Designing a nanobody against the putative HNH nuclease YajD

The target is the putative HNH nuclease YajD from Bacillota, or possibly one domain of it: MNKKLYNYIITGDVDKFYNDRIWRKKRRYIIERDNKECQKCKRKGGYSKATCVHHKKHLKEYPLLALDDDNLESLCDTCHNEEHPEKLIKNTKEKFTTEERWE

The starting nanobody, numbered sequentially along its chain, is: QVQLVESGGGLVQAGGSLRLSCTASGYSGSPFAMAWYRQAPGKERELVAAINEDGTTNYADSVKGRFTISRDNTKNTVSLQMDSLKPEDTAVYYCNALYEVRGTDEVEEFWGQGTQVTVSS

Predicted complex (target, then binder):
Amino acid sequence: MNKKLYNYIITGDVDKFYNDRIWRKKRRYIIERDNKECQKCKRKGGYSKATCVHHKKHLKEYPLLALDDDNLESLCDTCHNEEHPEKLIKNTKEKFTTEERWE
Amino acid sequence: QVQLVESGGGLVQAGGSLRLSCTASGYSGSPFAMAWYRQAPGKERELVAAINEDGTTNYADSVKGRFTISRDNTKNTVSLQMDSLKPEDTAVYYCNALYEVRGTDEVEEFWGQGTQVTVSS
Repeated sequence: MNKKLYNYIITGDVDKFYNDRIWRKKRRYIIERDNKECQKCKRKGGYSKATCVHHKKHLKEYPLLALDDDNLESLCDTCHNEEHPEKLIKNTKEKFTTEERWE
Repeated sequence: QVQLVESGGGLVQAGGSLRLSCTASGYSGSPFAMAWYRQAPGKERELVAAINEDGTTNYADSVKGRFTISRDNTKNTVSLQMDSLKPEDTAVYYCNALYEVRGTDEVEEFWGQGTQVTVSS
């Protein structure tokens, strides 16, 4: 965790946090750790391809856990929507726009 | 080593007020951020309010409009004015301070021992 990312969380600059290189690197690491599969589906005995990385404890309430590996797990879109309906609307829109620009 | 000393907790009736204070010592320089967290029985520790070195603040939704965080950078002291207290605010409140590790991008985090706030109905 560093000062820049902490400040993004505290000021509510969620776009800057999720587009930061440090987060993108951590996201990639967690997806590989999880063998590119949704961990919630795996716990139910099924399989789905991972499409996002989920914060088990939310950034706003737990900013110091933002990059903690144990606070992160890979999910498919369906399981992610079940965990964070409000986060889905905001993250989906901003991710598509920002990731398309940077990649 | 950094020490954080909290004060101001106690028992208060619903609708009442308390002011928490915390002073950081034992480190050259000032923390770039200070915050109050709380932990109620059976729950995880959660952010209540934070303030950075330029005075920017952030509050949990449940306390907005009732709590005010403030900071005295000359004394490395953070305070939390808690007004219109509710039984749901009952928790151990922890002071938090964040320092930059010189020459790195790393952050050191320090915590107080906690102070009990109990709000009776």

All structures and outcomes here are computed predictions, not laboratory measurements.

What happens with V to E at position 107, where the binder's CDR3 rests against the target's M1 and N2? The result is a predicted loss against the starting design, which remains the incumbent. E107 makes a backbone hydrogen bond to M1 but gives up the valine's packing. The binder's D105 gains bonds to the target, while its E100 loses a salt bridge to K3. A charged side chain probably replaces the nonpolar contact poorly.

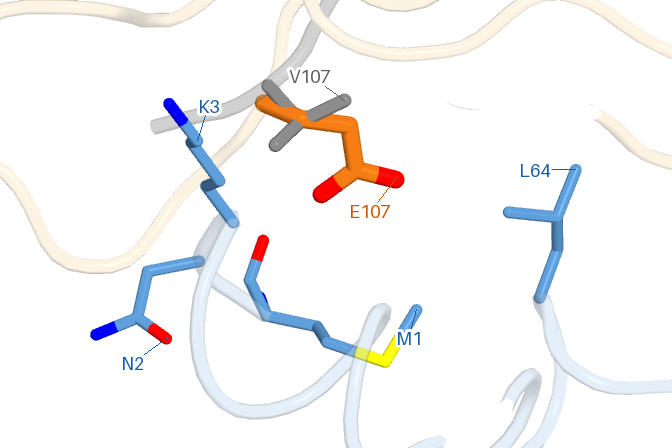
V to E at position 107 beside M1, N2, K3 and L64, with the old side chain gray, the new one orange and target residues blue. Here and below, any dashes link polar atoms that lie close in one sampled model; the discussion ignores those that don't recur across predictions.

What about E to I at position 106, a CDR3 residue that only grazes the target's M1? The prediction is essentially unchanged, and the incumbent stays. I106 hardly reaches M1 either, so its chemistry seems to matter little. The E100 salt bridge disappears again, which suggests it is not essential by itself.

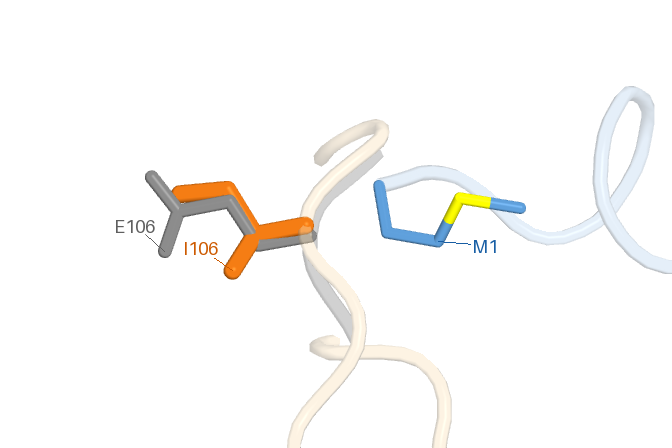
E to I at position 106, near the target's M1.

How does the binder fare with N to E at position 58 and V to W at position 107? In CDR2, N58 lies against the target's I10 and hydrogen-bonds to its backbone, while V107 covers M1 and N2. The predicted loss is large, with no reliable placement on the target. Glutamate cannot donate a hydrogen bond as asparagine does, and tryptophan may be too bulky, but their effects cannot be separated.

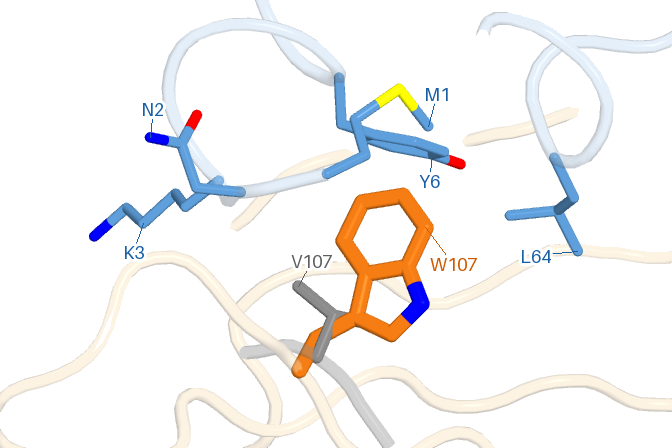
V to W at position 107, with the target's M1, N2, K3, Y6 and L64.

Suppose the mutations are N to W at position 52 in CDR2 and N to G at position 96 in CDR3? These asparagines just brush the target's N7 and L64, respectively. A large predicted loss follows, and the binding arrangement becomes uncertain. Tryptophan could crowd the target's helix, or glycine could loosen the base of CDR3.

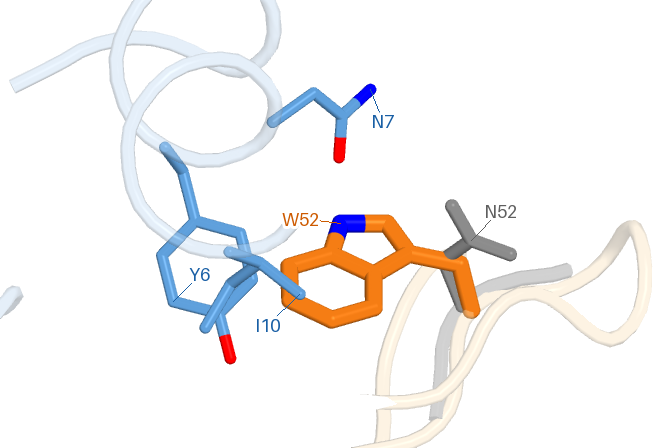
N to W at position 52, with the target's Y6, N7 and I10.

What comes of N to W at position 96 with E to Q at position 100? The binder's N96 is marginally in contact with L64, and E100 lies against the target's K3, pairing with its charge. This variant suffers a large predicted loss and has no dependable docked structure. Added bulk, the missing charge or both may be responsible.

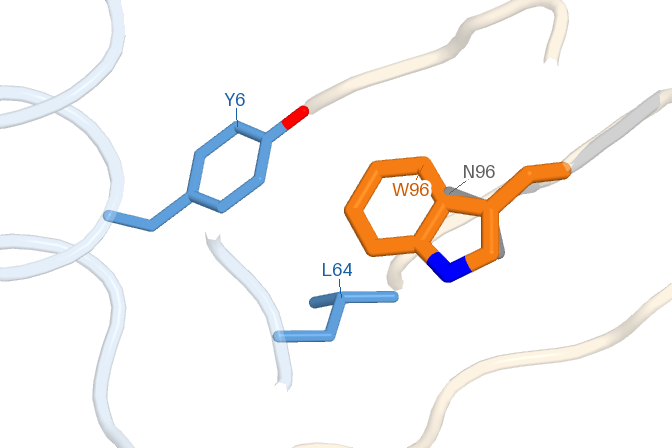
N to W at position 96, with the target's Y6 and L64.

Next, what do F to P at position 32 and Y to H at position 59 do? F32 in CDR1 sits against the target's K3 and Y6, whereas Y59 in CDR2 only skims K60. They bring a large predicted loss, leaving the complex unresolved. Proline removes an aromatic ring and constrains the loop, a plausible cause, though H59 may contribute.

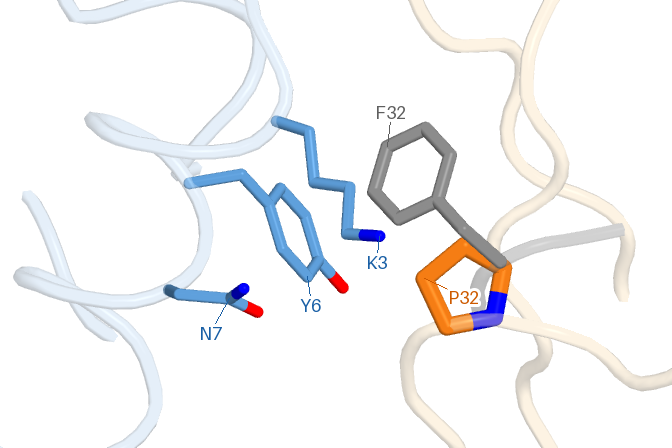
F to P at position 32, with the target's K3, Y6 and N7.

Does E to Q at position 109 matter, given that this CDR3 residue lightly touches the target's L64? The predicted outcome is about level, so the incumbent is kept. Q109 makes the same faint contact, and the binder's V107 adds a backbone hydrogen bond to M1. The charge at 109 appears dispensable.

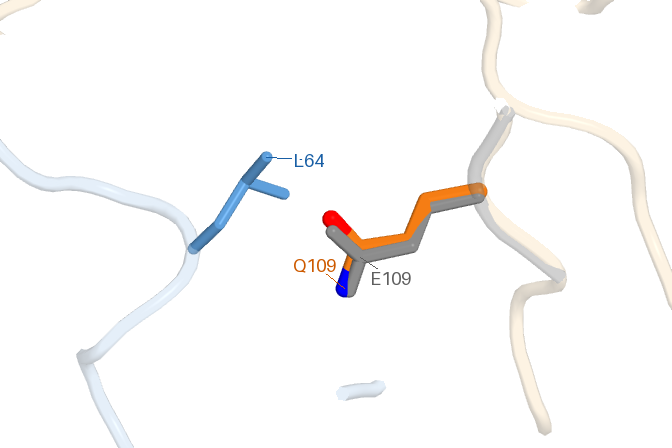
E to Q at position 109, near the target's L64.

What if CDR3 takes both E to W at position 100 and V to L at position 107? The original residues meet the target's K3 and its M1 and N2, respectively. The predicted loss is large, and no trustworthy complex emerges. Two bigger side chains may crowd the start of the target chain, and tryptophan cannot form the salt bridge.

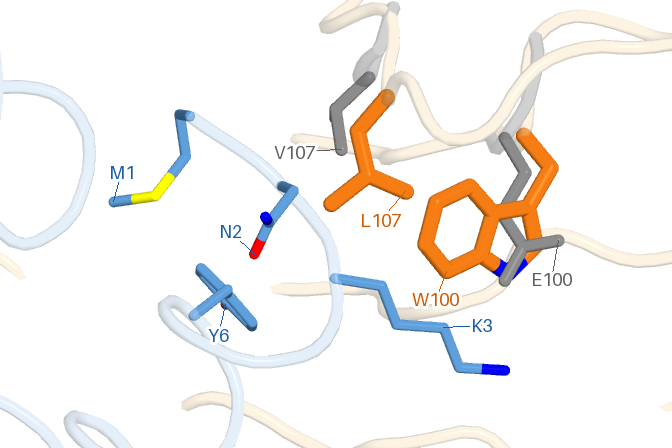
E to W at position 100 and V to L at position 107, with the target's M1, N2, K3 and Y6.

How about F to L at position 32 alone, at the binder's contact with the target's K3 and Y6? This single mutation causes a large predicted loss, with the binder's placement left in doubt. Leucine is also hydrophobic, so the site probably needs the broad, flat ring of phenylalanine.

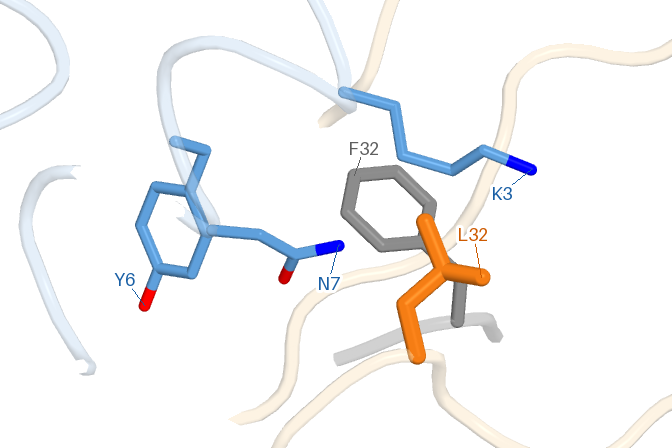
F to L at position 32, with the target's K3, Y6 and N7.

Where do A to M at position 50 and E to Y at position 100 lead? A50 in CDR2 touches the target's I10, and E100 pairs with K3. They lead to a large predicted loss and no settled binding mode. Methionine may not fit where alanine does, but the simultaneous change at 100 prevents a firm attribution.

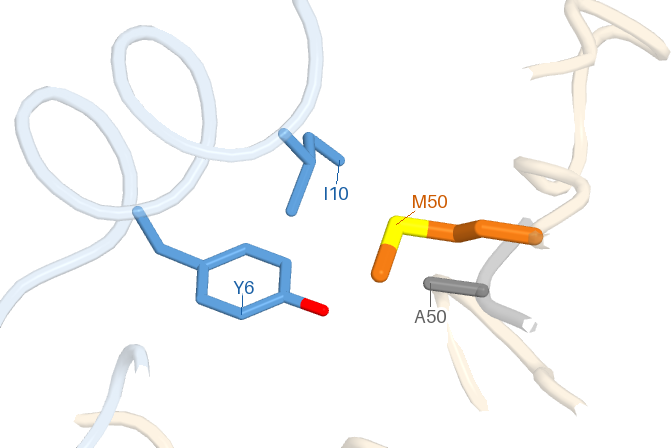
A to M at position 50, with the target's Y6 and I10.

What is the effect of F to Q at position 32 plus D to N at position 105? F32 contacts the target's K3 and Y6, while D105 in CDR3 grazes M1 and N2. Again there is a large predicted loss without a credible docking. Losing the ring could be enough, as it is with leucine, so little can be said about N105.

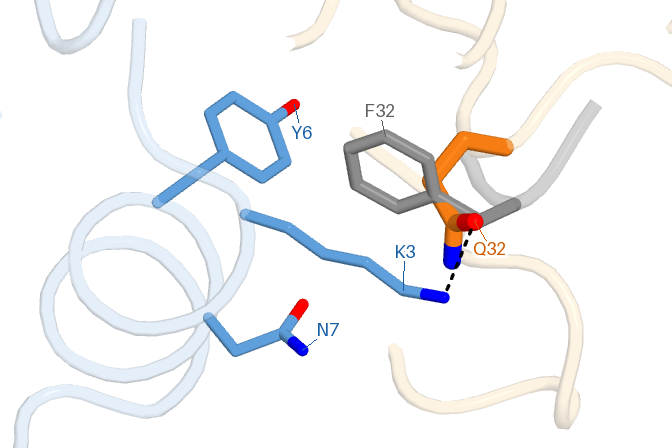
F to Q at position 32, with the target's K3, Y6 and N7.

And F to I at position 32 with N to G at position 96, which alter the binder's contact with K3 and Y6 and its slight touch on L64? The pair yields a large predicted loss, with no convincing interface to inspect. Branched isoleucine probably cannot stand in for the ring, although G96 also appears in an earlier losing variant.

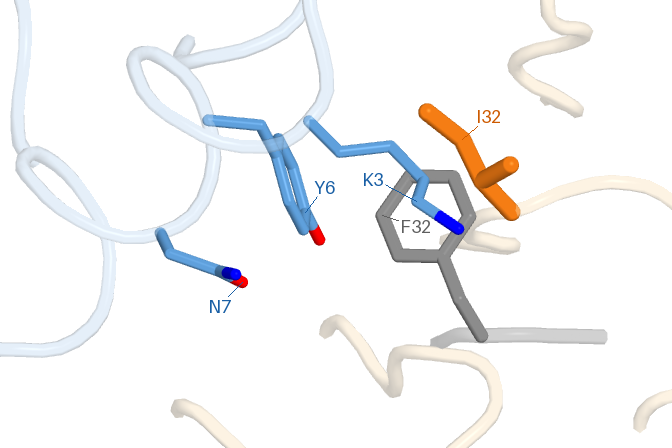
F to I at position 32, with the target's K3, Y6 and N7.

What follows from N to L at position 52 and V to I at position 101? N52 scarcely meets the target's N7, and V101 in CDR3 has no lasting target contact. This is a predicted gain, and the variant becomes the incumbent. L52 settles against the target's Y6 and I10, I101 still makes no steady contact, and V107 gains a backbone hydrogen bond to M1. Leucine covering nonpolar helix surface is the likelier explanation, though neither mutation is tested alone.

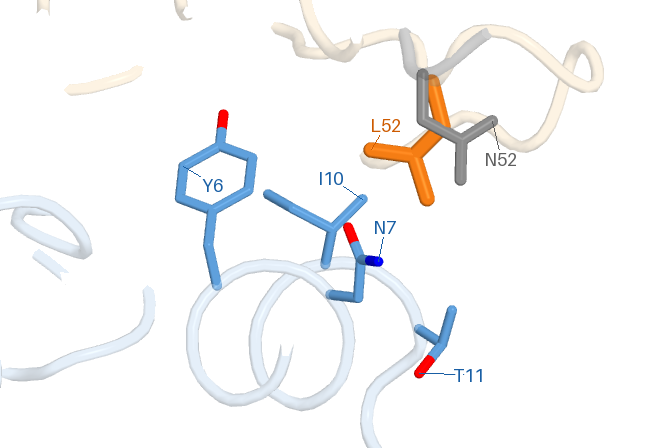
N to L at position 52, with the target's Y6, N7, I10 and T11.

On this new incumbent, what does A to V at position 35 do to a CDR1 residue that only brushes the target's Y6? It gives a predicted gain and is carried forward. V35 reaches the target's I10, probably filling space that alanine leaves open. The framework contacts also shift: the binder's Y37 and R45 hydrogen-bond to the backbones of K60 and E61, respectively, while E44 and E46 stop packing against K57 and Y62. In CDR1, A33 leaves Y6.

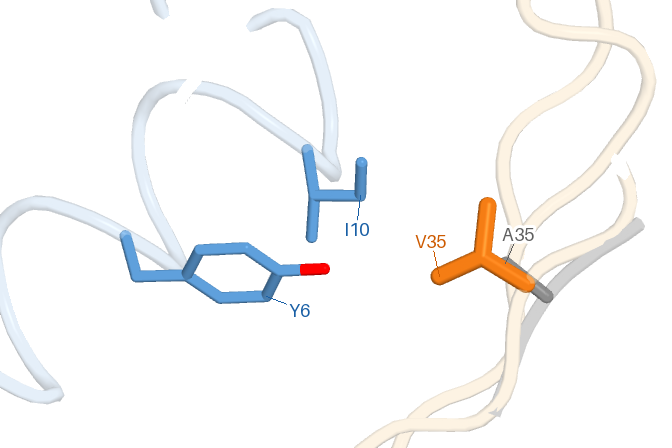
A to V at position 35, with the target's Y6 and I10.

What about L to G at position 52, where the leucine now lies against the target's N7 and T11? The variant shows a large predicted loss, and the incumbent stands. G52 has no stable target contact, and the binder's V35 and L47 both lose I10, despite new contacts from T56, N58 and D105. The leucine likely helps seat the binder on the helix.

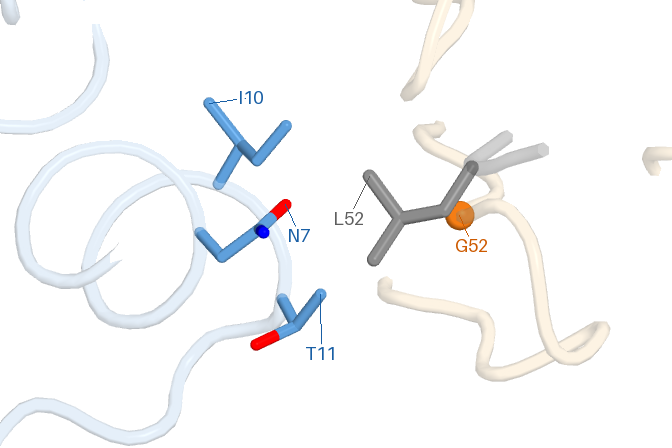
L to G at position 52, with the target's N7, I10 and T11.

How do V to L at position 107 and E to D at position 109 compare with the incumbent? Here V107 contacts the target's M1, N2 and K3 and bonds to the M1 backbone, while E109 rests on L64. The outcome is a predicted loss, so neither mutation is kept. L107 retains the backbone bond but packs against K3 and Y6, and D109 still meets L64. The binder's V35 loses I10 and Y37 loses K60 and E61, although E44 and L47 gain contacts. The longer leucine may nudge the binder out of position, but the shorter aspartate could share the responsibility.

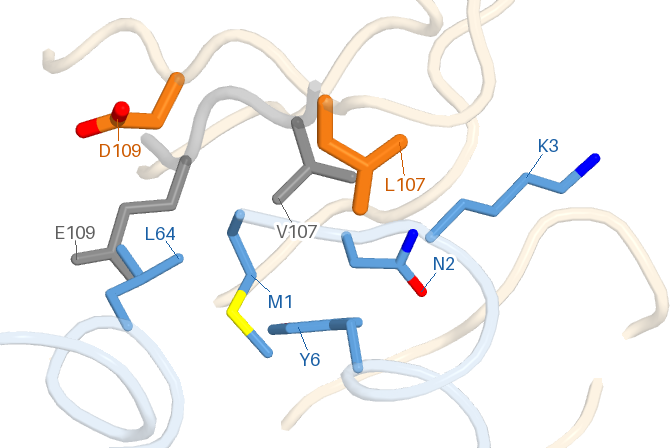
V to L at position 107 and E to D at position 109, with the target's M1, N2, K3, Y6 and L64.

The best design overall carries A to V at position 35, N to L at position 52 and V to I at position 101. It is a large predicted gain over the start, with a confidently modelled interface: QVQLVESGGGLVQAGGSLRLSCTASGYSGSPFAMVWYRQAPGKERELVAAILEDGTTNYADSVKGRFTISRDNTKNTVSLQMDSLKPEDTAVYYCNALYEIRGTDEVEEFWGQGTQVTVSS

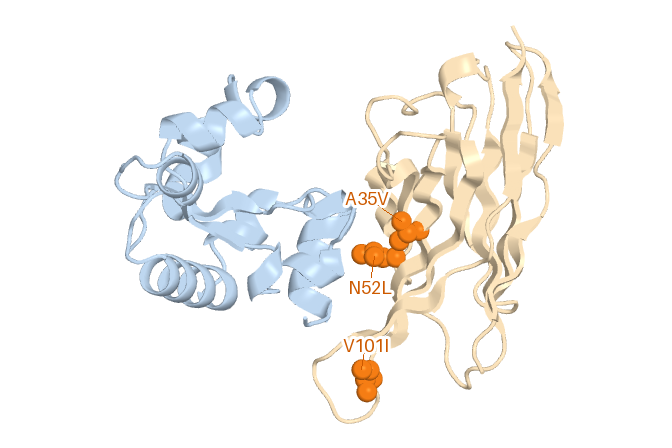
The final complex, with the target pale blue, the binder pale orange and the side chains that differ from the start as orange spheres.

What, then, does this target want? The predictions favor close nonpolar cover of its helix from K3 to T11: the binder's F32 ring against K3, Y6 and N7, L52 against N7 and T11, L98 against Y6, and V35, L47 and small A50 around I10. Polar contacts in the best model frame this patch. The binder's E53 and E100 pair with K3, N58 bonds to the I10 backbone, and Y37, R45 and L47 bond to the backbone at K60 and E61. Compact V107 suits the target's first residues, while positions 106 and 109 tolerate isoleucine and glutamine, respectively.

The predictions most clearly disfavor leucine in place of the ring at 32, glycine at 52 and glutamate at 107. Bulky replacements at 50, 52, 96, 100 and 107 also warrant caution, though they are only seen alongside other mutations. Modest hydrophobic additions beside the target's helix fare best in these models.